Designing an antibody Fv against a CPXCG motif-containing protein

The target was a CPXCG motif-containing cysteine-rich protein from Arcobacteraceae.

Target sequence (residues named without a prefix): MEELNLTCPYCRQAITILLDTGVFGYTEIVDDCEVCCRPIEVSYNVEDGIVTTFNYNLIEGNEF

Starting Fv (heavy chain H: and light chain L:, each numbered sequentially): VH: QVQLVQSGAEVKKPGASVKVSCKAFGYTFTDSVNHWVRQAPGQGLEWVGWINPENGNTNYAQKFQGRVTMTRDTSISTAYMELSRLRSDDTAVYYCARDTRYSPAPDIWGQGTMVTVSS VL: DIQMTQSPSSVSASVGDRVTIACRASESVYNQLNWYQQRPGKAPQLLIYAANNLESGVPSRFSGSGSGTDFTLTINSLQPEDFATYYCQQELIVPETFGGGTKLEIK

Here is the predicted structure of the unmutated complex.
């Protein structure tokens, strides 16, 4: 597992998400923001147990 | 058209305060975060902080903690940055910029506000 | 805090040249790296976000590459309007930090 420190795409607060680094290649996780509790979908790439890139996929619109 | 329009240039003495405004046009103000970035003459860009206009939450760079206050008035789609106890090395152009959930970078910048601090 | 180091600090080149500008982060920022162009007297303009995504309206001669700590902005076939200062910026964590800039001068 790797701790991803990032800015929440909904509330823009600093948060931490745990990523599974036991996979290889592209994968996705959904985790709730620890501040605003809205779900964040993160797609990320793992090479040799290291997260290389990530992108946000928003599951909820701003109008939920 | 989407744009940010900032208040005009300010000349201040050391120890004073300045309040710069940034009015948003052409988008839903509360759907974006407003950054404030400054640039001293001939120097690079320096992040001051940001405000989430939806809830008023802020985050400031450590060197400005205790001297900067960012606020907003959602009824007029306007963000504000106030910097107190001004020093000569606060002389800079102050920019506001928006950053949306769907655009992960500051994509629209205001024209900048020159703040000059001189004795 | 994540420090961003740009190189070179300035470069002179001719119209039509291929120019590369480097940006290095003090720790991994994954692909959370933006590039900006700032013409003299103007606000910065976003060129590239998330390391390699071209902002709408930016000419295709601009491209970005890299991830982790090492990033490159490339300008293919330099044009006279590309005279400007270029900044990288990490947007992974606050405080969001900029590189020191690279001034591009056209011969």
């Amino acid at each position: 597992m790797e701790e991803l420190n990032l800015t929440c795409p909904y509330c823009r607060q600093a948060i931490t998400i745990l990523l599974d680094t036991g996979v290889f290649g592209y994968t996705e996780i959904v985790d709730d923001c620890e501040v605003c509790c809205r779900p964040i979908e993160v797609s990320y790439n793992v090479e040799d147990g290291i997260v290389t890139t990530f992108n946000y996929n928003l599951i909820e619109g701003n109008e939920f | 058209q989407v744009q940010l329009v900032q208040s005009g240039a300010e000349v201040k003495k050391p120890g004073a305060s300045v309040k710069v405004s940034c009015k948003a046009f052409g988008y839903t103000f509360t759907d974006s975060v407003n950054h404030w970035v400054r640039q001293a003459p001939g120097q690079g860009l320096e992040w001051v902080g940001w405000i989430n206009p939806e809830n008023g939450n802020t985050n400031y760079a450590q060197k400005f903690q205790g001297r900067v206050t960012m606020t907003r008035d959602t009824s007029i789609s306007t963000a504000y940055m106030e910097l107190s106890r001004l020093r000569s090395d606060d002389t800079a152009v102050y920019y506001c910029a928006r950053d949306t959930r769907y655009s992960p970078a500051p994509d629209i910048w205001g024209q900048g506000t020159m703040v000059t601090v001189s004795s | 805090d994540i420090q961003m180091t740009q190189s070179p600090s300035s470069v002179s080149a001719s119209v039509g040249d291929r120019v590369t500008i480097a940006c290095r982060a003090s720790e991994s920022v994954y692909n959370q790296l933006n590039w900006y162009q700032q013409r003299p007297g103007k606000a910065p303009q976003l060129l590239i976000y998330a390391a390699n995504n071209l902002e709408s309206g930016v000419p295709s001669r601009f491209s970005g590459s890299g991830s982790g700590t090492d990033f490159t902005l490339t300008i293919n076939s330099l044009q006279p309007e590309d005279f400007a200062t270029y900044y990288c910026q990490q947007e992974l964590i606050v405080p969001e930090t900029f590189g020191g800039g690279t001034k591009l001068e056209i011969k």

All structures and binding effects were computed rather than measured, and may be mistaken.

Variant 1. Changing R to W at position H:101 in CDR-H3 and Y to L at position L:30 in CDR-L1 was predicted to weaken binding. H:R101 had rested against Y10 and L58, while L:Y30 had hydrogen-bonded to E2 and packed against L4, V51, T52 and F54. Leucine lacks tyrosine's ring and hydroxyl, but the variant could not be placed reliably, and neither change could be singled out. The starting design remained the baseline.

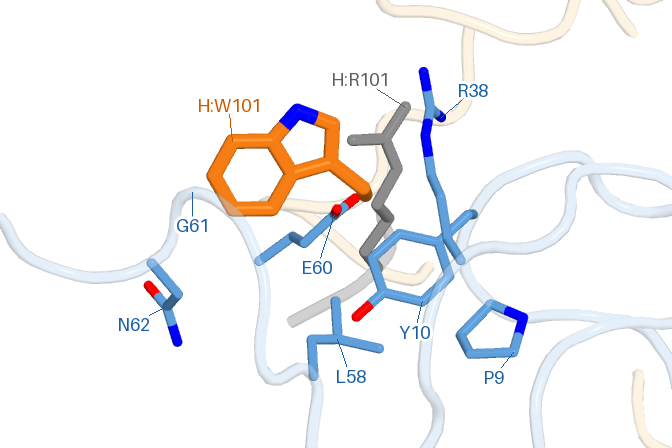
R to W at position H:101, with the old side chain gray, the new one orange and target residues, including Y10, R38 and L58, blue. Here and below, any dashes link polar atoms that lie close in one sampled model; the text goes by what most predictions agree on, which may be fewer bonds.

Variant 2. With Y to F at position L:30 and Q to N at position L:32, both in CDR-L1, the Fv was predicted to bind more weakly. Phenylalanine removed the hydroxyl available to E2, and the shorter asparagine may have missed the F54 backbone that L:Q32 had hydrogen-bonded. No dependable structure confirmed either explanation, and both changes were dropped.

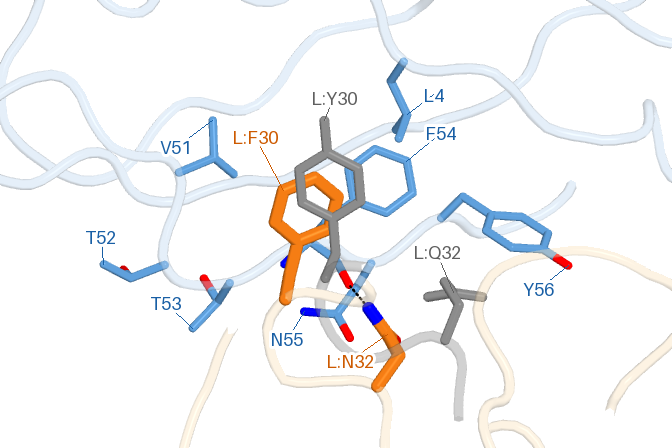
Y to F at position L:30 and Q to N at position L:32, beside target L4, V51 and F54.

Variant 3. Combining Q to V at position L:32 with L to M at position L:92 in CDR-L3 was predicted to destabilize the complex. Valine could not supply glutamine's hydrogen bond, and flexible methionine may have fitted less well against L6 and F54 than leucine. The new contacts were uncertain, and the baseline stood.

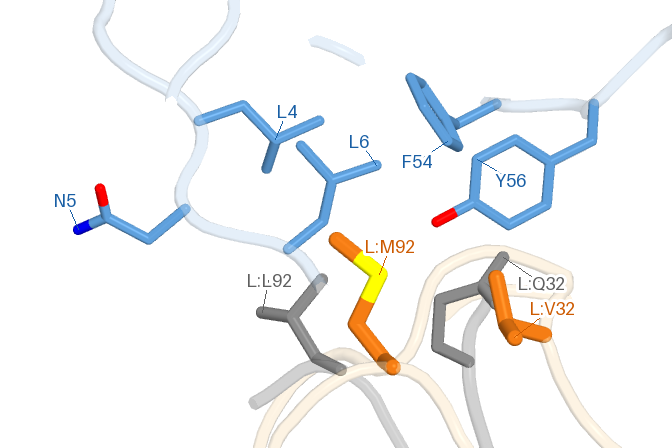
L to M at position L:92 and Q to V at position L:32, near target L6 and F54.

Variant 4. V to L at position L:94 in CDR-L3 was predicted to be harmless, with no clear benefit. Valine had made no lasting target contact, and the longer leucine only grazed T7, apparently too little to matter. The change was not adopted.

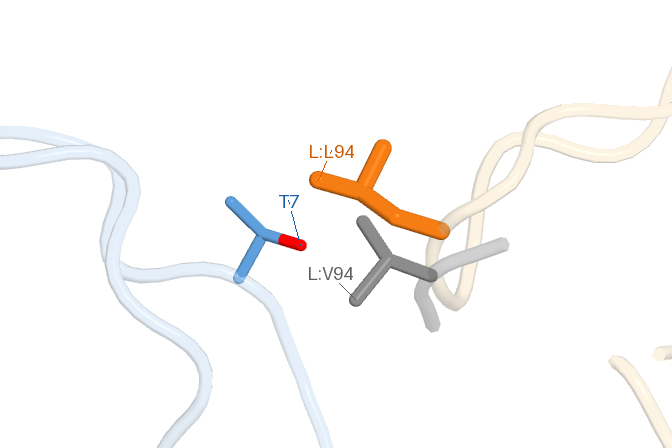
V to L at position L:94, beside target T7.

Variant 5. Y to V at position H:102 in CDR-H3 and I to H at position L:93 in CDR-L3 were predicted to leave binding about the same. Valine lost tyrosine's contact with L58, while histidine lay against N5 as isoleucine had. Neither original side chain seemed essential, though opposing effects could have cancelled. The baseline was unchanged.

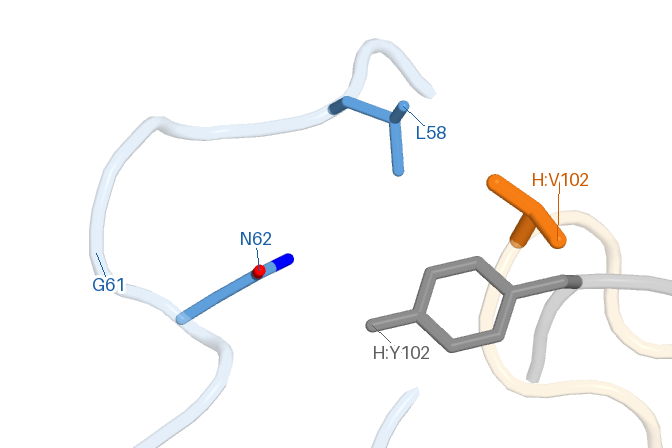
Y to V at position H:102, near target L58, G61 and N62.

Variant 6. V to F at position H:33 in CDR-H1, together with R to I at position H:101, was predicted to strengthen binding. The larger phenylalanine kept valine's contact with R12 and also reached C11. Isoleucine only brushed R12 and L58, but removed a positive charge that had sat near R38. Added packing, reduced repulsion or both could explain the gain. This variant became the baseline.

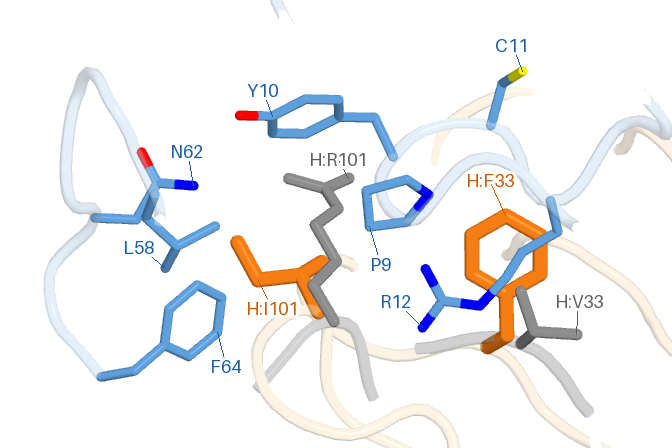
R to I at position H:101 and V to F at position H:33, with target Y10, C11, R12 and L58.

Variant 7. L to F at position L:92 was predicted to weaken binding greatly. Leucine had nestled against L6 and F54 while its backbone hydrogen-bonded to T7. A rigid ring may have been too bulky there, although no reliable binding geometry emerged to show this. Leucine stayed.

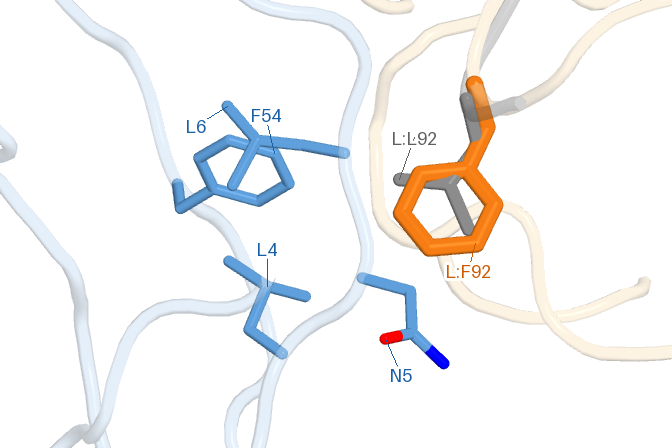
L to F at position L:92, beside target L4, L6 and F54.

Variant 8. Changing F to K at position H:33 was predicted to be very harmful. The ring had lain against C11 and R12, so lysine plausibly traded that packing for repulsion from the positive arginine. Its actual placement was unresolved, and phenylalanine was retained.

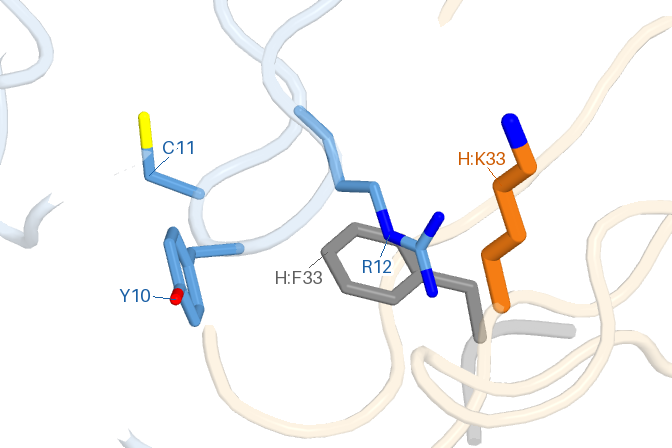
F to K at position H:33, near target Y10, C11 and R12.

Variant 9. An Fv carrying Y to L at position H:102 and N to L at position L:31 in CDR-L1 was predicted to bind much more weakly. H:Y102 had only skimmed the target's C-terminal stretch, whereas L:N31 had contacted T53 and hydrogen-bonded to N55 and the F54 backbone. Losing the amide seemed the likelier cause, but paired changes and an uncertain structure left this open. Neither was kept.

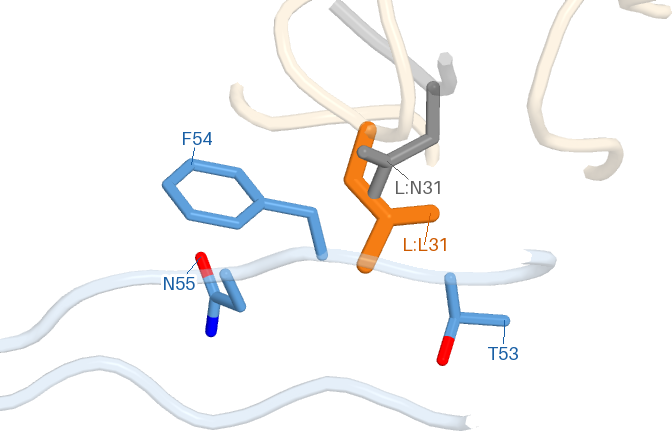
N to L at position L:31, with target T53, F54 and N55.

Variant 10. W to E at position H:50 in CDR-H2 was predicted to stabilize the complex. Tryptophan had simply rested against R12; glutamate kept that contact and added a salt bridge. L:E96 also gained a salt bridge to R12, H:N59 hydrogen-bonded to the R12 backbone, and the L:V94 backbone bonded to T7. Better charge pairing apparently outweighed losing the H:D99 salt bridge to R12, the H:F33 contact with C11 and a hydrogen bond from L:L92 to T7. The change joined the baseline.

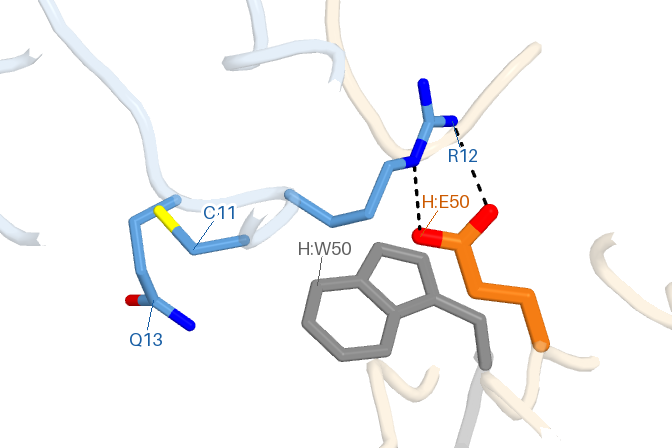
W to E at position H:50, beside target C11, R12 and Q13.

Variant 11. N to D at position H:59 in CDR-H2 was predicted to be harmful. Asparagine had hydrogen-bonded to the R12 backbone, but aspartate made no persistent contact. The site probably needed the amide's hydrogen-bond donor more than another negative charge, and asparagine stayed.

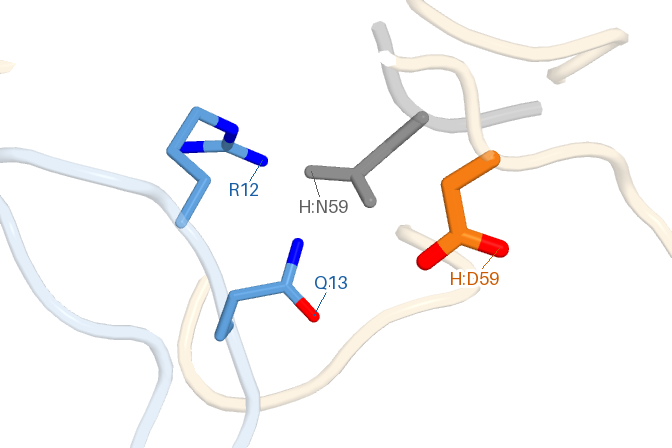
N to D at position H:59, near target R12 and Q13.

Variant 12. Q to I at position L:32 with L to K at position L:92 was predicted to destabilize the complex severely. Isoleucine contacted Y56, giving up glutamine's packing and hydrogen bond with F54. Lysine still engaged L6 and T7 but also lost F54. The Fv shifted, and L:Y30 left E2, V51 and T52. New contacts with N5 and N55 apparently could not compensate, and the pair was discarded.

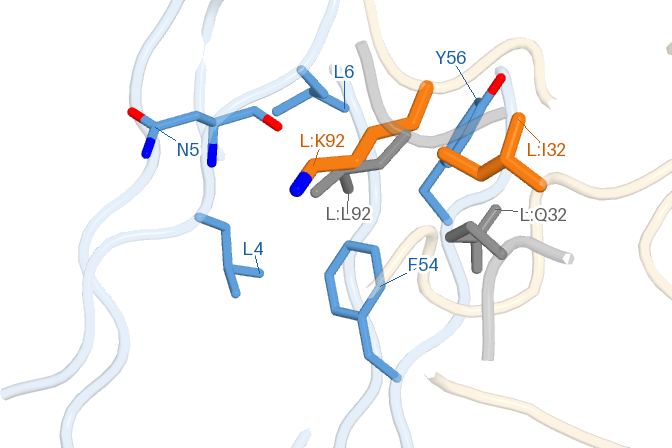
L to K at position L:92 and Q to I at position L:32, with target L6, F54 and Y56.

Variant 13. V to L at position L:94, repeated on the current baseline, was predicted to be helpful. Valine's backbone hydrogen bond to T7 gave way to leucine packing against that residue, and L:L92 regained its lost bond to T7. The same change had been neutral in variant 4, so the intervening heavy-chain changes may have brought this loop within better reach. It was carried forward.

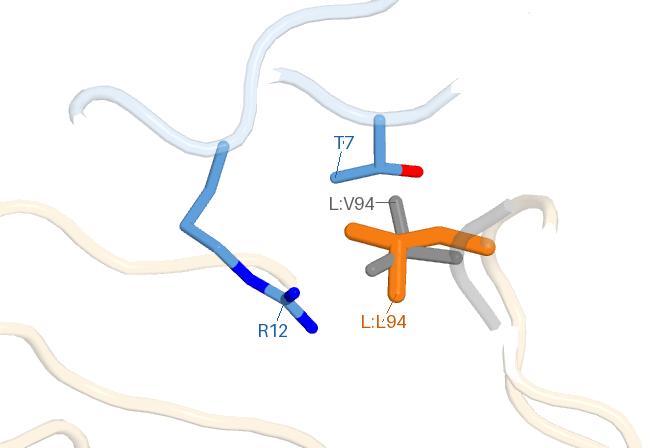
V to L at position L:94, near target T7 and R12.

Variant 14. Together, N to D at position L:31 and L to I at position L:92 were predicted to weaken binding sharply. Aspartate lost the hydrogen bonds to F54 and N55 and hardly reached either. Isoleucine kept L6 and the backbone pairing with T7, but leaned against L4 instead of F54. Either loss around F54 could have been responsible, and the baseline stood.

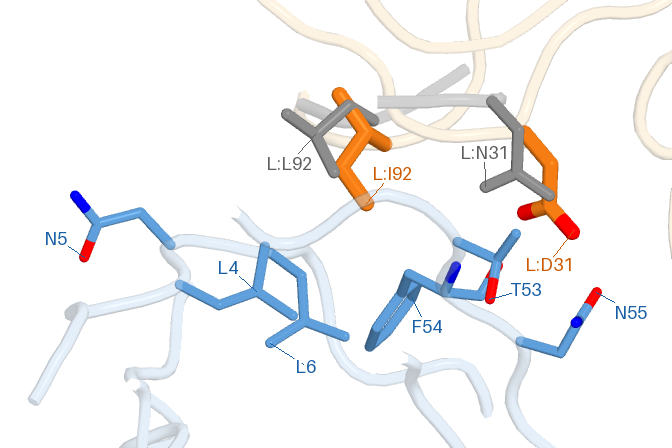
L to I at position L:92 and N to D at position L:31, with target L4, L6, F54 and N55.

Variant 15. With Y to F at position L:30 alone, the Fv was predicted to bind far more weakly. The ring still met L4, V51 and F54, but the E2 hydrogen bond and T52 contact disappeared. A new contact between L:I93 and N5 did not make up for them, suggesting that the hydroxyl was an important anchor. Tyrosine was kept.

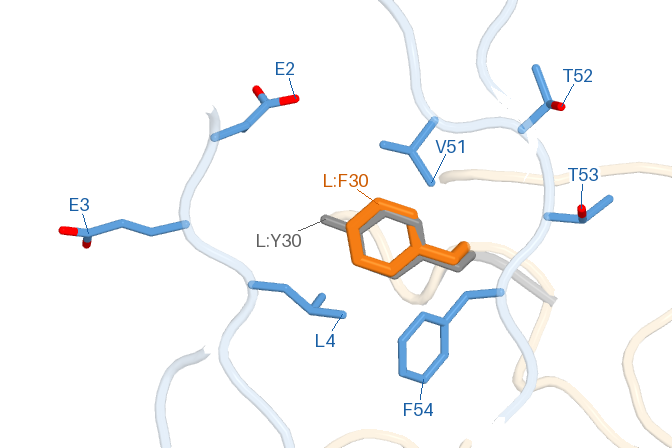
Y to F at position L:30, beside target E2, L4, V51, T52 and F54.

Variant 16. N to A at position L:31 was predicted to be highly damaging to binding. Alanine lost asparagine's hydrogen bonds and T53 contact, and merely grazed F54. L:Q32 also let go of F54, and L:L92 lost a bond to T7, although L:S67 gained one to the T52 backbone and L:I93 met N5. Asparagine thus appeared to hold its neighbours in place too, and it was retained.

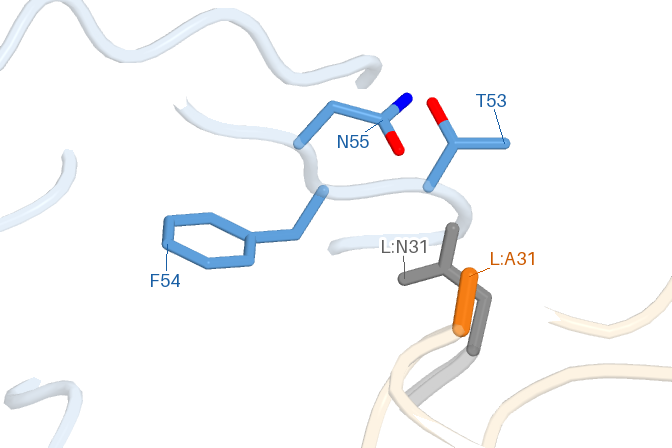
N to A at position L:31, near target T53, F54 and N55.

The best design was variant 13, carrying H:F33, H:E50, H:I101 and L:L94. It was predicted to bind far more tightly than the start, with moderate confidence in the modelled interface.

Final sequence: VH: QVQLVQSGAEVKKPGASVKVSCKAFGYTFTDSFNHWVRQAPGQGLEWVGEINPENGNTNYAQKFQGRVTMTRDTSISTAYMELSRLRSDDTAVYYCARDTIYSPAPDIWGQGTMVTVSS VL: DIQMTQSPSSVSASVGDRVTIACRASESVYNQLNWYQQRPGKAPQLLIYAANNLESGVPSRFSGSGSGTDFTLTINSLQPEDFATYYCQQELILPETFGGGTKLEIK

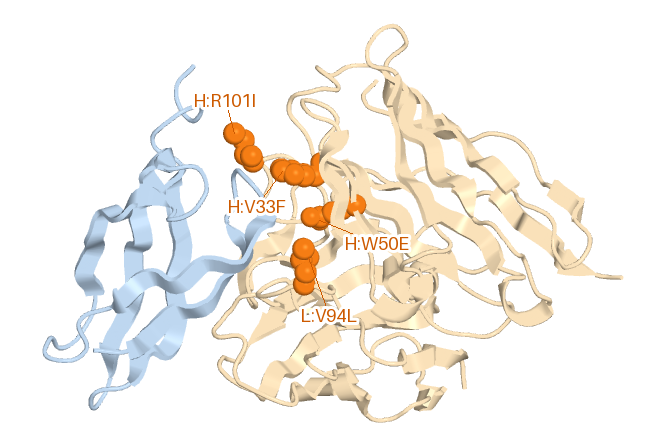
The final complex, with the target pale blue, the binder pale orange and side chains that differ from the start as orange spheres.

Overall, the predictions favored a precise light-chain fit against the target's strands. This meant tyrosine at L:30 for packing and the E2 hydrogen bond, asparagine at L:31 for F54 and N55, and leucine at L:92 against L6 and F54. Glutamine at L:32 probably belonged with them, though it was never changed alone. Every variant altering these positions was predicted to weaken binding, even with conservative substitutions.

Around R12, the predictions favored glutamate at H:50, supported by L:E96, and a neutral amide at H:59. They also favored aromatic H:F33 paired with uncharged H:I101 and, once the heavy-chain changes were present, leucine at L:94 against T7. H:102 and L:93 seemed more tolerant. They argued against a positive charge at H:33, an acid at H:59, an aromatic ring at L:92 and changes that loosened the contacts with F54.